# Designing a minibinder for a bacterial Roadblock/LC7 domain-containing protein

The target is a Roadblock/LC7 domain-containing protein from bacteria.

Target sequence: MFKKILQPLVEETEGGVGAILIGYDGIPIDQYVKPEGGLNLGLVAVELVSALKEVKKAVVLLNLGGLEEVSLKTQSFHILVRTLDENYFVALAINDRGNLGKARYLLSRDRIKILEALS

Starting binder sequence: ELEIYVLVSIPRSNVEELLQKLRELAGSKNVDVHMFRDDDGNLEIYVEIDDAEKGIILYFHIFVEDDDQ

Here is the predicted structure of the unmutated complex.
């Protein structure tokens, strides 16, 4: 269902490697990963959930309110995260040769499509 | 090492509390805070929190909203 949105998102993103629609509990709803991208979905999911827990702790501690965007820089990938609702996030992974600005634009565009499909 | 960039907006009324909490946090972690105004005069706050124990650096880019109605 969501691969019709996730696959074009990844393919249109310069340096795009994969995208994951995922719950806060770390369980993916759907995903698309390029076969040659070198992305280990299990490790990405673990790292993503761990990072978001640290961000949430800091947001609560500092009373920051709502998140607009989270991005993670790992050794091999940049991962852009946008919230969908209180339970789900969409994440887009790009390699070190990718265009982060275009990735932000495309993720923001397709976040709306994903929200519509979830409803 | 994991670098995490967070974009967030807060109302102006929360800024004093934020700065107090950052001062408290700086007693136990490596915290760096920069404040400036953008080209439109909006206040922006940049916070770097380096948690070496976890191998994580948090970069907050905080947009301060006017809550005038």
């Amino acid at each position: 269902m969501f691969k019709k949105i996730l696959q074009p998102l990844v393919e249109e993103t310069e340096g795009g490697v994969g995208a994951i629609l995922i719950g806060y509990d770390g369980i993916p709803i759907d995903q698309y990963v390029k076969p040659e991208g070198g992305l280990n979905l299990g490790l990405v999911a673990v790292e993503l959930v761990s990072a978001l827990k640290e961000v949430k702790k800091a947001v609560v501690l500092l009373n920051l309110g709502g998140l607009e965007e989270v991005s993670l820089k790992t050794q091999s990938f940049h991962i852009l995260v946008r919230t969908l609702d209180e339970n789900y996030f969409v994440a887009l992974a790009i390699n070190d040769r990718g265009n982060l600005g275009k990735a932000r634009y495309l993720l923001s565009r397709d976040r709306i499509k994903i929200l519509e499909a979830l409803s | 090492e994991l670098e995490i960039y967070v974009l967030v907006s807060i109302p102006r009324s929360n800024v004093e509390e934020l700065l107090q909490k950052l001062r408290e946090l700086a007693g136990s972690k490596n915290v760096d805070v920069h404040m400036f105004r953008d080209d439109d005069g909006n206040l922006e706050i940049y916070v770097e929190i380096d948690d070496a124990e976890k191998g994580i650096i948090l970069y907050f880019h905080i947009f301060v909203e006017d809550d005038d109605q």

However plausible they look, all structures and binding effects here are computed predictions, not measurements.

## Round 1

Problem: Binder L18 rests against target L62 and L64, while binder I62 grazes target L64. Does L18E with I62L improve predicted binding, or is it a liability?

Solution: It is a large predicted liability, so the starting design remains the baseline. The variant finds no reliable placement. Burying a charge among leucines is probably costly, though I62L may contribute.

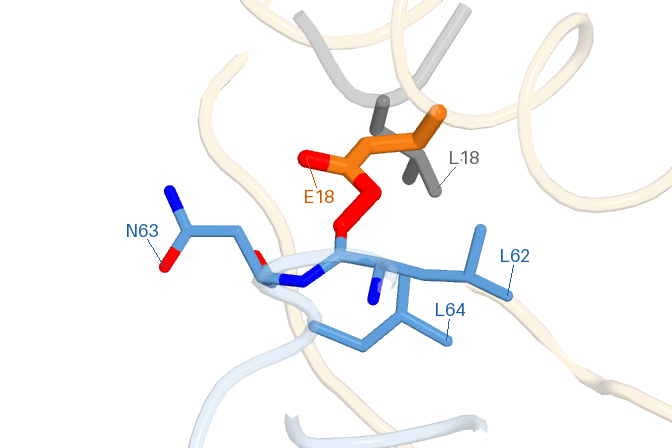
L18E beside target L62, N63 and L64, with the old side chain gray, the new one orange and target residues blue. Only one of the repeated predictions is pictured each time, with dashes for its possible hydrogen bonds; a bond that most other predictions lack is treated as absent in the text.

## Round 2

Problem: Binder E1 has no lasting contact, I10 meets target L64, and K54 forms a salt bridge with target E54 near target K57. How does the E1Q, I10V, K54R variant bind compared with the baseline?

Solution: It is predicted to bind far more weakly and is dropped. No dependable pose emerges, leaving the cost of these conservative substitutions unexplained.

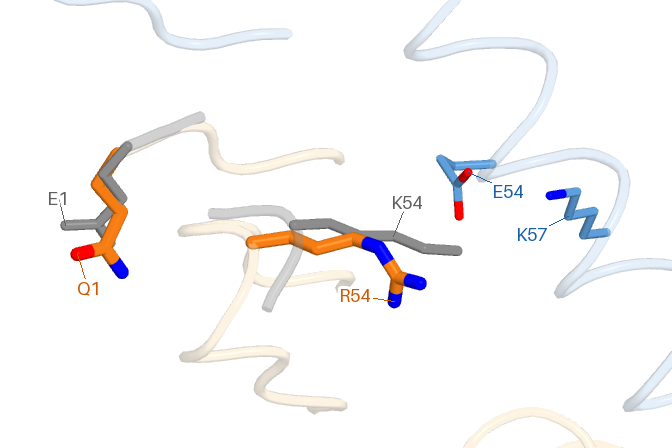
K54R and E1Q, overlaid on the earlier pose, with target E54 and K57.

## Round 3

Problem: Binder I4 touches target A51 and V55, N14 brushes target N63, and K21 lies against target L62. Do I4V, N14F and K21L make a better or a worse binder?

Solution: A much worse one by prediction, and it is set aside. Its position on the target is uncertain. Valine may underfill the space at position 4, but any of the three could be responsible.

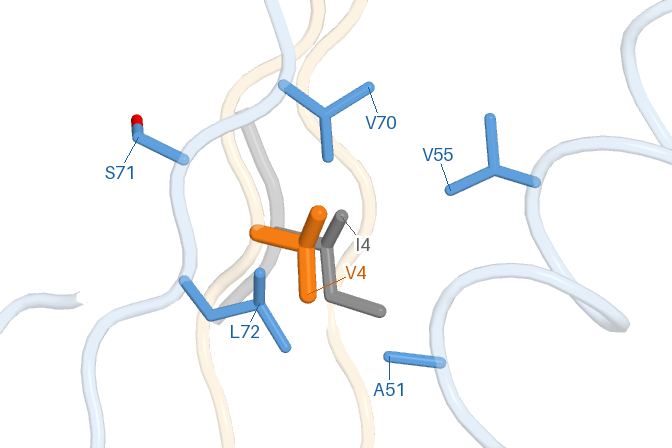
I4V, overlaid on the earlier pose, with target A51, V55, V70 and L72.

## Round 4

Problem: Binder I4 sits against target A51 and V55. Binder L7 makes backbone hydrogen bonds with target E68 and E69 and leans on the latter. Is I4L with L7R a gain or a loss?

Solution: Seemingly a large gain in predicted binding, and this becomes the baseline. L4 keeps the old contacts and reaches target V70 and L72, although binder L2 leaves L72. R7 retains the backbone bond to target E69 and adds a salt bridge to it, while pressing against the like-charged target R104. Fuller hydrophobic packing and charge pairing may both help.

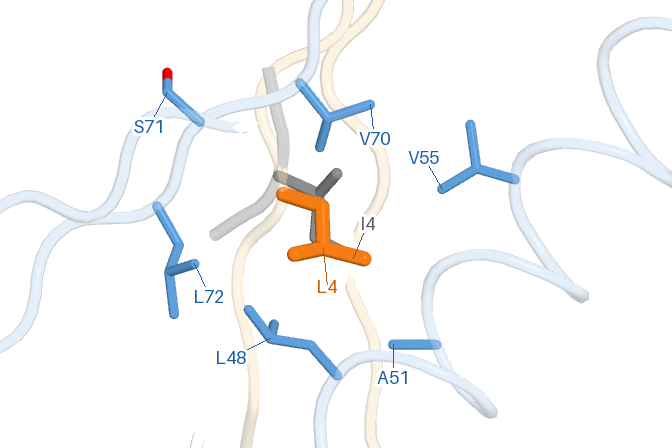
I4L among target A51, V55, V70 and L72.

## Round 5

Problem: Binder L4 contacts target A51, V55, V70 and L72, and binder F60 covers target A58 and L64. Are L4Y and F60K tolerated without loss of affinity?

Solution: No, predicted affinity falls sharply, and the baseline stands. No trustworthy complex forms. Tyrosine may crowd its site, and lysine brings charge to a nonpolar patch.

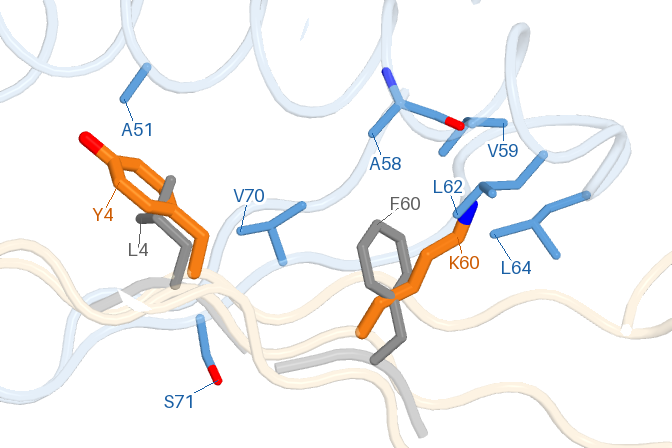
L4Y and F60K, overlaid on the earlier pose, with target A51, A58, L64 and V70.

## Round 6

Problem: Binder E3 skims target S71 and L72, while binder V8 and I10 both meet target L64. Do E3P, V8A and I10V improve binding, or are they a liability?

Solution: They improve predicted binding and enter the baseline. P3 and A8 touch only lightly, and V10 still meets target L64. Binder R7 loses its salt bridge to target E69 but regains the backbone bond to target E68, and binder L2 returns to target L72. Smaller side chains may let the strands settle together. I10V alone now looks an unlikely explanation for round 2.

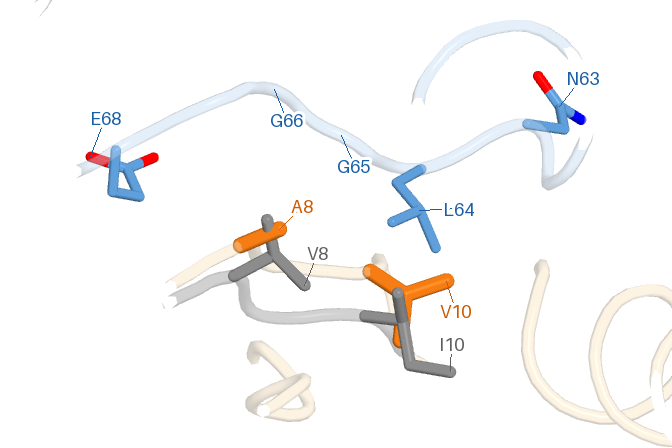
I10V and V8A near target L64, G66 and E68.

## Round 7

Problem: Binder K21 lies against target L62 and hydrogen-bonds to the backbone of target L61, while binder H34 has no regular partner. How does the K21R, H34D variant compare with the baseline?

Solution: It is predicted to bind about as well, and neither substitution is kept. R21 rests on target L61 and L62 without the hydrogen bond, and D34 stays out of contact. Arginine's long stem can presumably cover leucines much as lysine's does.

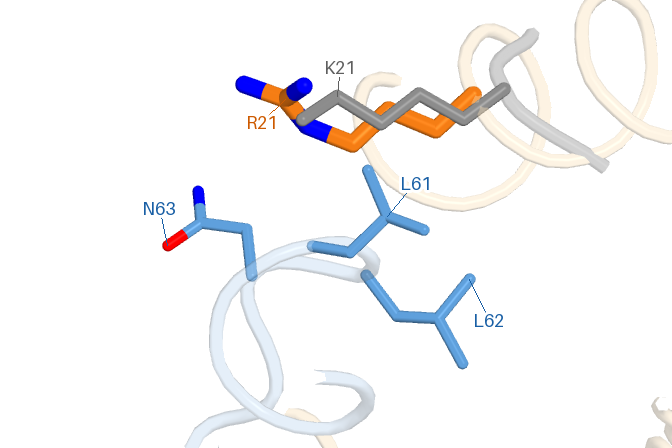
K21R beside target L61, L62 and N63.

## Round 8

Problem: Binder Y5 engages target S71 through backbone bonding and packing, E17 hydrogen-bonds to target N63, and I56 touches target E54. Do Y5W, E17N and I56V make a better or a worse binder?

Solution: Neither; predicted binding stays comparable, and the baseline is unchanged. W5 keeps the backbone bond, N17 only brushes target N63, and V56 meets target A51 instead. The lost side-chain contacts appear dispensable.

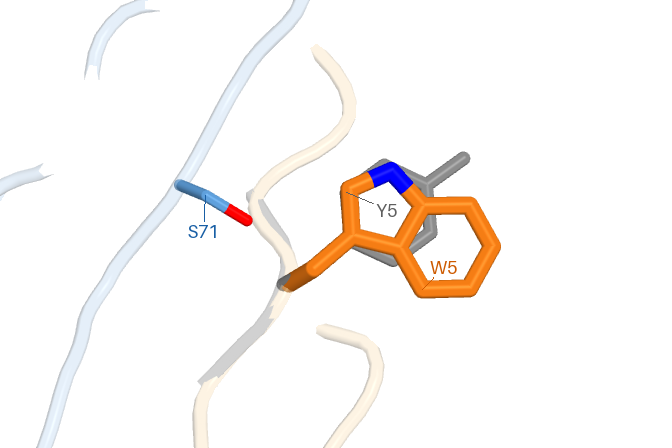
Y5W next to target S71.

## Round 9

Problem: Binder V6 nestles against target V55 and V70, L25 grazes target L62, and F60 covers target A58 and L64. Is the V6T, L25A, F60L variant a gain or a loss?

Solution: Seemingly a heavy loss in predicted binding, so it is discarded. T6 keeps its neighbours and hydrogen-bonds to the backbone of target E69, but binder R7 loses its backbone bonds to target E68 and E69. A25 is out of contact, and L60 no longer covers target A58. Disrupted strand pairing and thinner packing could both be to blame.

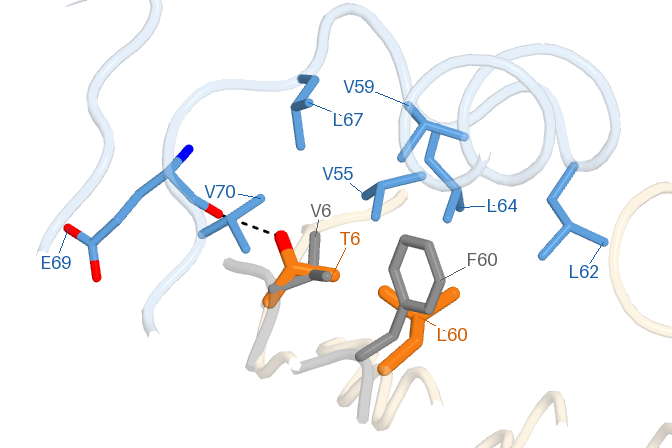
V6T and F60L with target V55, L64, E69 and V70.

## Round 10

Problem: Binder L4 sits among target A51, V70 and L72, and binder K21 engages target L61 and L62. Are L4Q and K21R tolerated without loss of affinity?

Solution: No, much predicted affinity is lost, and the baseline holds. The variant cannot be placed with confidence. Since K21R seemed harmless in round 7, suspicion falls on L4Q, whose polar amide suits a hydrophobic site poorly.

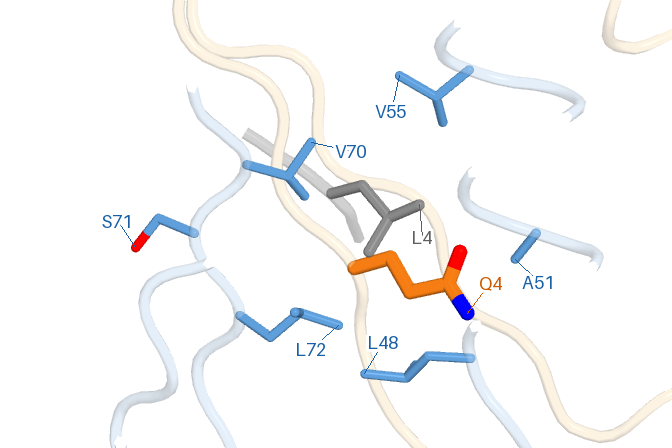
L4Q among target A51, V55, V70 and L72.

## Round 11

Problem: Binder S9 makes backbone hydrogen bonds with target G65 and G66, L18 rests on target L62 and L64, and L22 grazes target L62. Do S9A, L18W and L22T improve binding, or are they a liability?

Solution: They are a predicted liability and are not kept. A9 lacks the backbone bonds, and T22 remains marginal. W18 hydrogen-bonds to the backbone of target L62 and lies on target N63 and L64, while binder V10 loses its hold on L64. The bulky ring may shift the fit around this target loop.

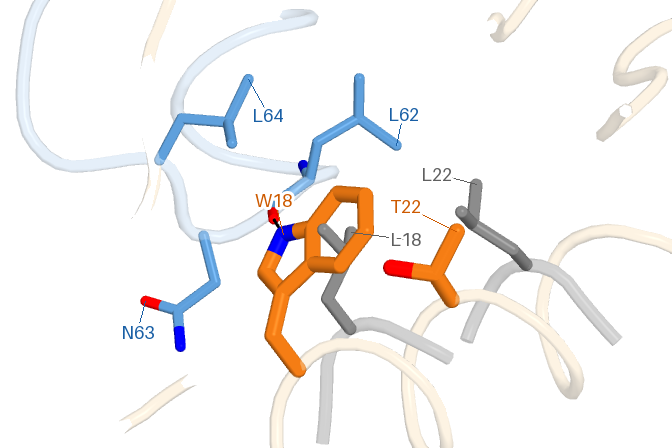
L18W and L22T near target L62, N63 and L64.

## Round 12

Problem: Binder L2 leans on target L72, and binder N14 brushes target N63. How does the L2M, N14Y variant bind compared with the baseline?

Solution: It is predicted to bind more weakly and is dropped. M2 makes only glancing contacts, while Y14 lies against target N63 and hydrogen-bonds to the backbone of target L62. Meanwhile binder S9 loses its backbone bonds to target G65 and G66, and binder V6 leaves target V70. As in round 11, new loop contacts seem a poor trade for strand pairing.

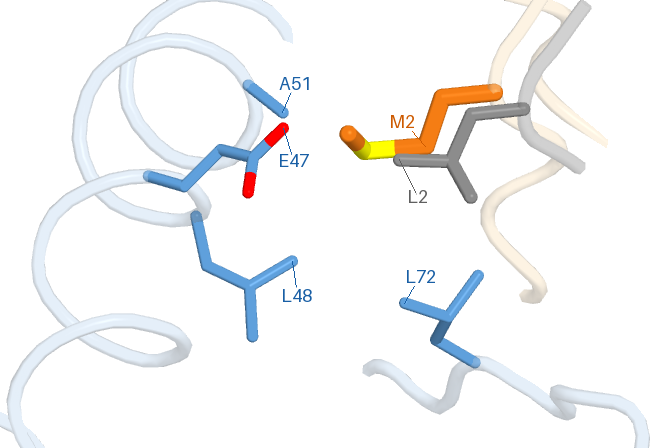
L2M near target E47, L48, A51 and L72.

## Round 13

Problem: Binder E17 hydrogen-bonds to target N63, and binder G27 has no lasting contact. Do E17D and G27K make a better or a worse binder?

Solution: A better one by prediction, and it becomes the baseline. D17 only skims target N63, and K27 stays off the interface. Binder R7 now lies against target E68 and binder L22 against target L62, while a few other contacts fade. The contacts do not clearly explain the gain, though replacing glycine may steady the binder's helix.

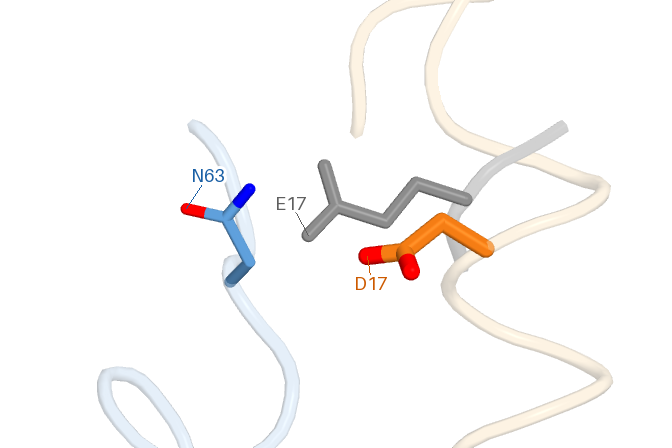
E17D beside target N63.

## Round 14

Problem: Binder L4 touches target A51 and V70, Y5 pairs with target S71, and A8 lightly meets target L64 and G66 to E68. Is the L4E, Y5E, A8S variant a gain or a loss?

Solution: Seemingly a severe loss in predicted binding, leaving the baseline in place. No convincing pose is found. E4 probably buries a charge, and the added acids may also repel the target's nearby glutamates.

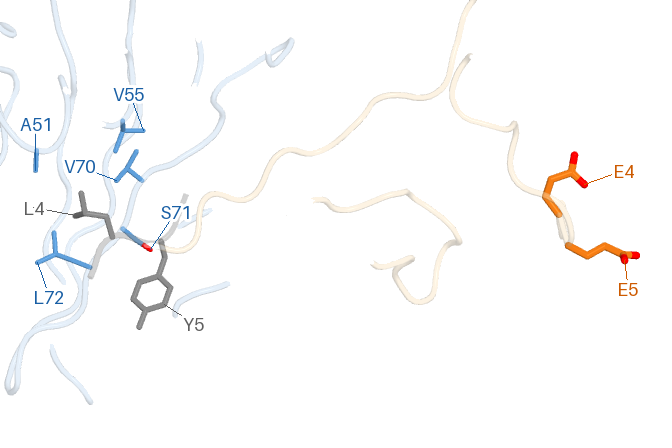
L4E and Y5E, overlaid on the earlier pose, with target A51, V70 and S71.

## Round 15

Problem: Binder P11 grazes target G65, and binder I62 rests on target L64. Are P11S and I62F tolerated without loss of affinity?

Solution: No, predicted affinity drops steeply, and both are rejected. S11 is out of contact, while F62 still meets target L64. Binder R7 loses its salt bridge to target E68, binder S9 loses its backbone bond to target G65, and binder E65 approaches the like-charged target E68. Losing proline's rigidity or adding a ring may unsettle this end of the strand.

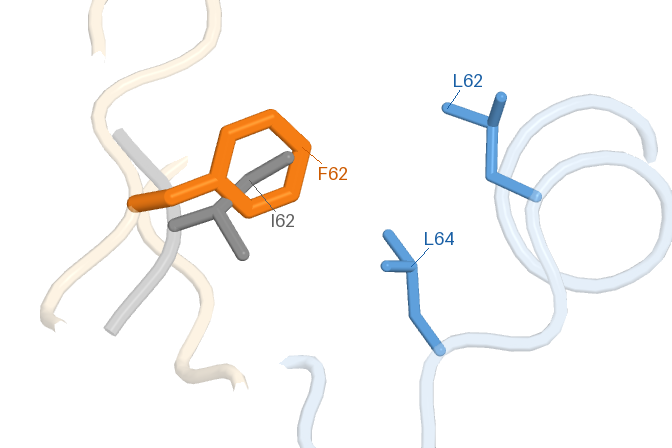
I62F near target L62 and L64.

## Round 16

Problem: Binder R7 makes backbone bonds with target E68 and E69 and a salt bridge with E68, close to target R104. Binder F60 covers target A58 and L64. Do R7K and F60Y improve binding, or are they a liability?

Solution: They are a major predicted liability, and the baseline stays. No reliable pose remains. Lysine keeps the charge but has less reach, and tyrosine may bury a hydroxyl; their effects cannot be separated.

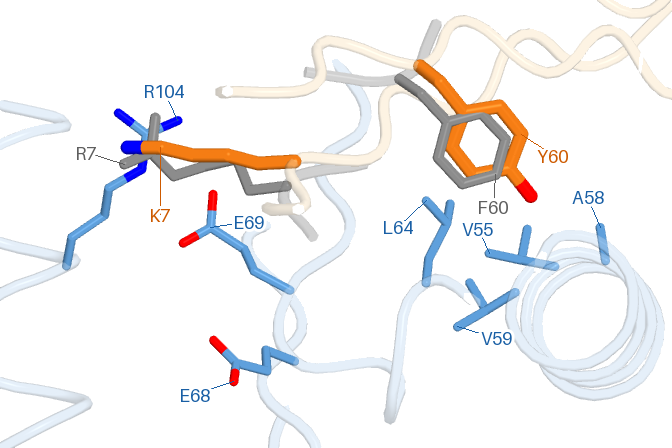
R7K and F60Y with target A58, L64, E68, E69 and R104.

## Round 17

Problem: Binder Y5 lies against target S71 and bonds to its backbone, while binder R7 pairs with target E68 and E69 and forms a salt bridge with E68. How does the Y5V, R7M variant compare with the baseline?

Solution: It is predicted to bind more weakly and is not kept. The backbone bonds survive, but V5 gives up the packing against target S71 and M7 cannot form the salt bridge. Removing the positive charge near target R104 apparently does not compensate.

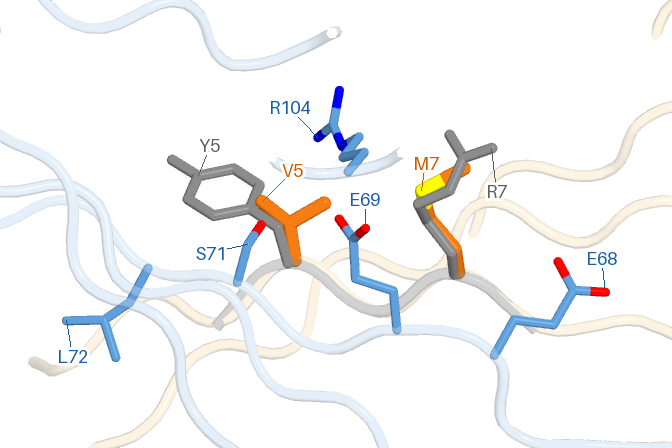
R7M and Y5V with target E68, E69, S71 and R104.

## What the target wants

The best design comes from round 13 and carries E3P, I4L, L7R, V8A, I10V, E17D and G27K. It has a confidently modelled interface and is predicted to bind far better than the start.

Final binder sequence: ELPLYVRASVPRSNVEDLLQKLRELAKSKNVDVHMFRDDDGNLEIYVEIDDAEKGIILYFHIFVEDDDQ

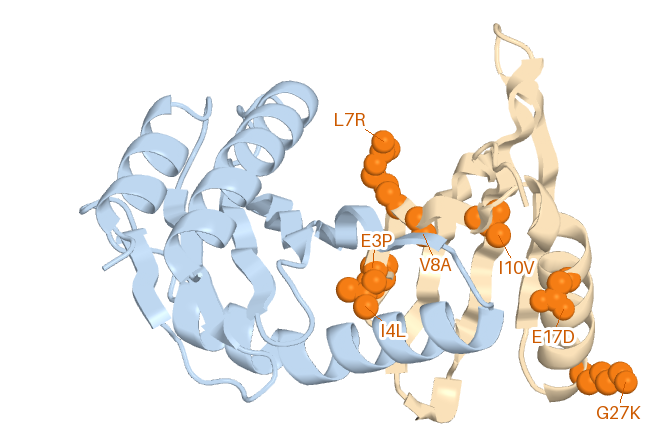
The final complex, with the target pale blue, the binder pale orange and side chains that differ from the start as orange spheres.

The predictions favor a binder strand that pairs with the target's strand, through backbone bonds from binder positions 5, 7 and 9 to target S71, E69, E68, G66 and G65. Along it, they favor leucine at 4 and valine at 6 against target A51, V55 and V70, an aromatic residue at 5, and arginine at 7 beside the target's glutamates.

They also favor hydrophobic cover for target A58, L62 and L64, supplied by binder V10, L18, L22, F60 and I62. The long stem of binder K21 adds to that cover, while binder K54 offers a positive charge to target E54.

Because the substitutions come in groups, these preferences are inferences. The predictions argue against polar or charged side chains at binder positions 4, 6, 18 and 60, and against bulky additions near the target's L62 to L64 loop that come at the expense of strand pairing.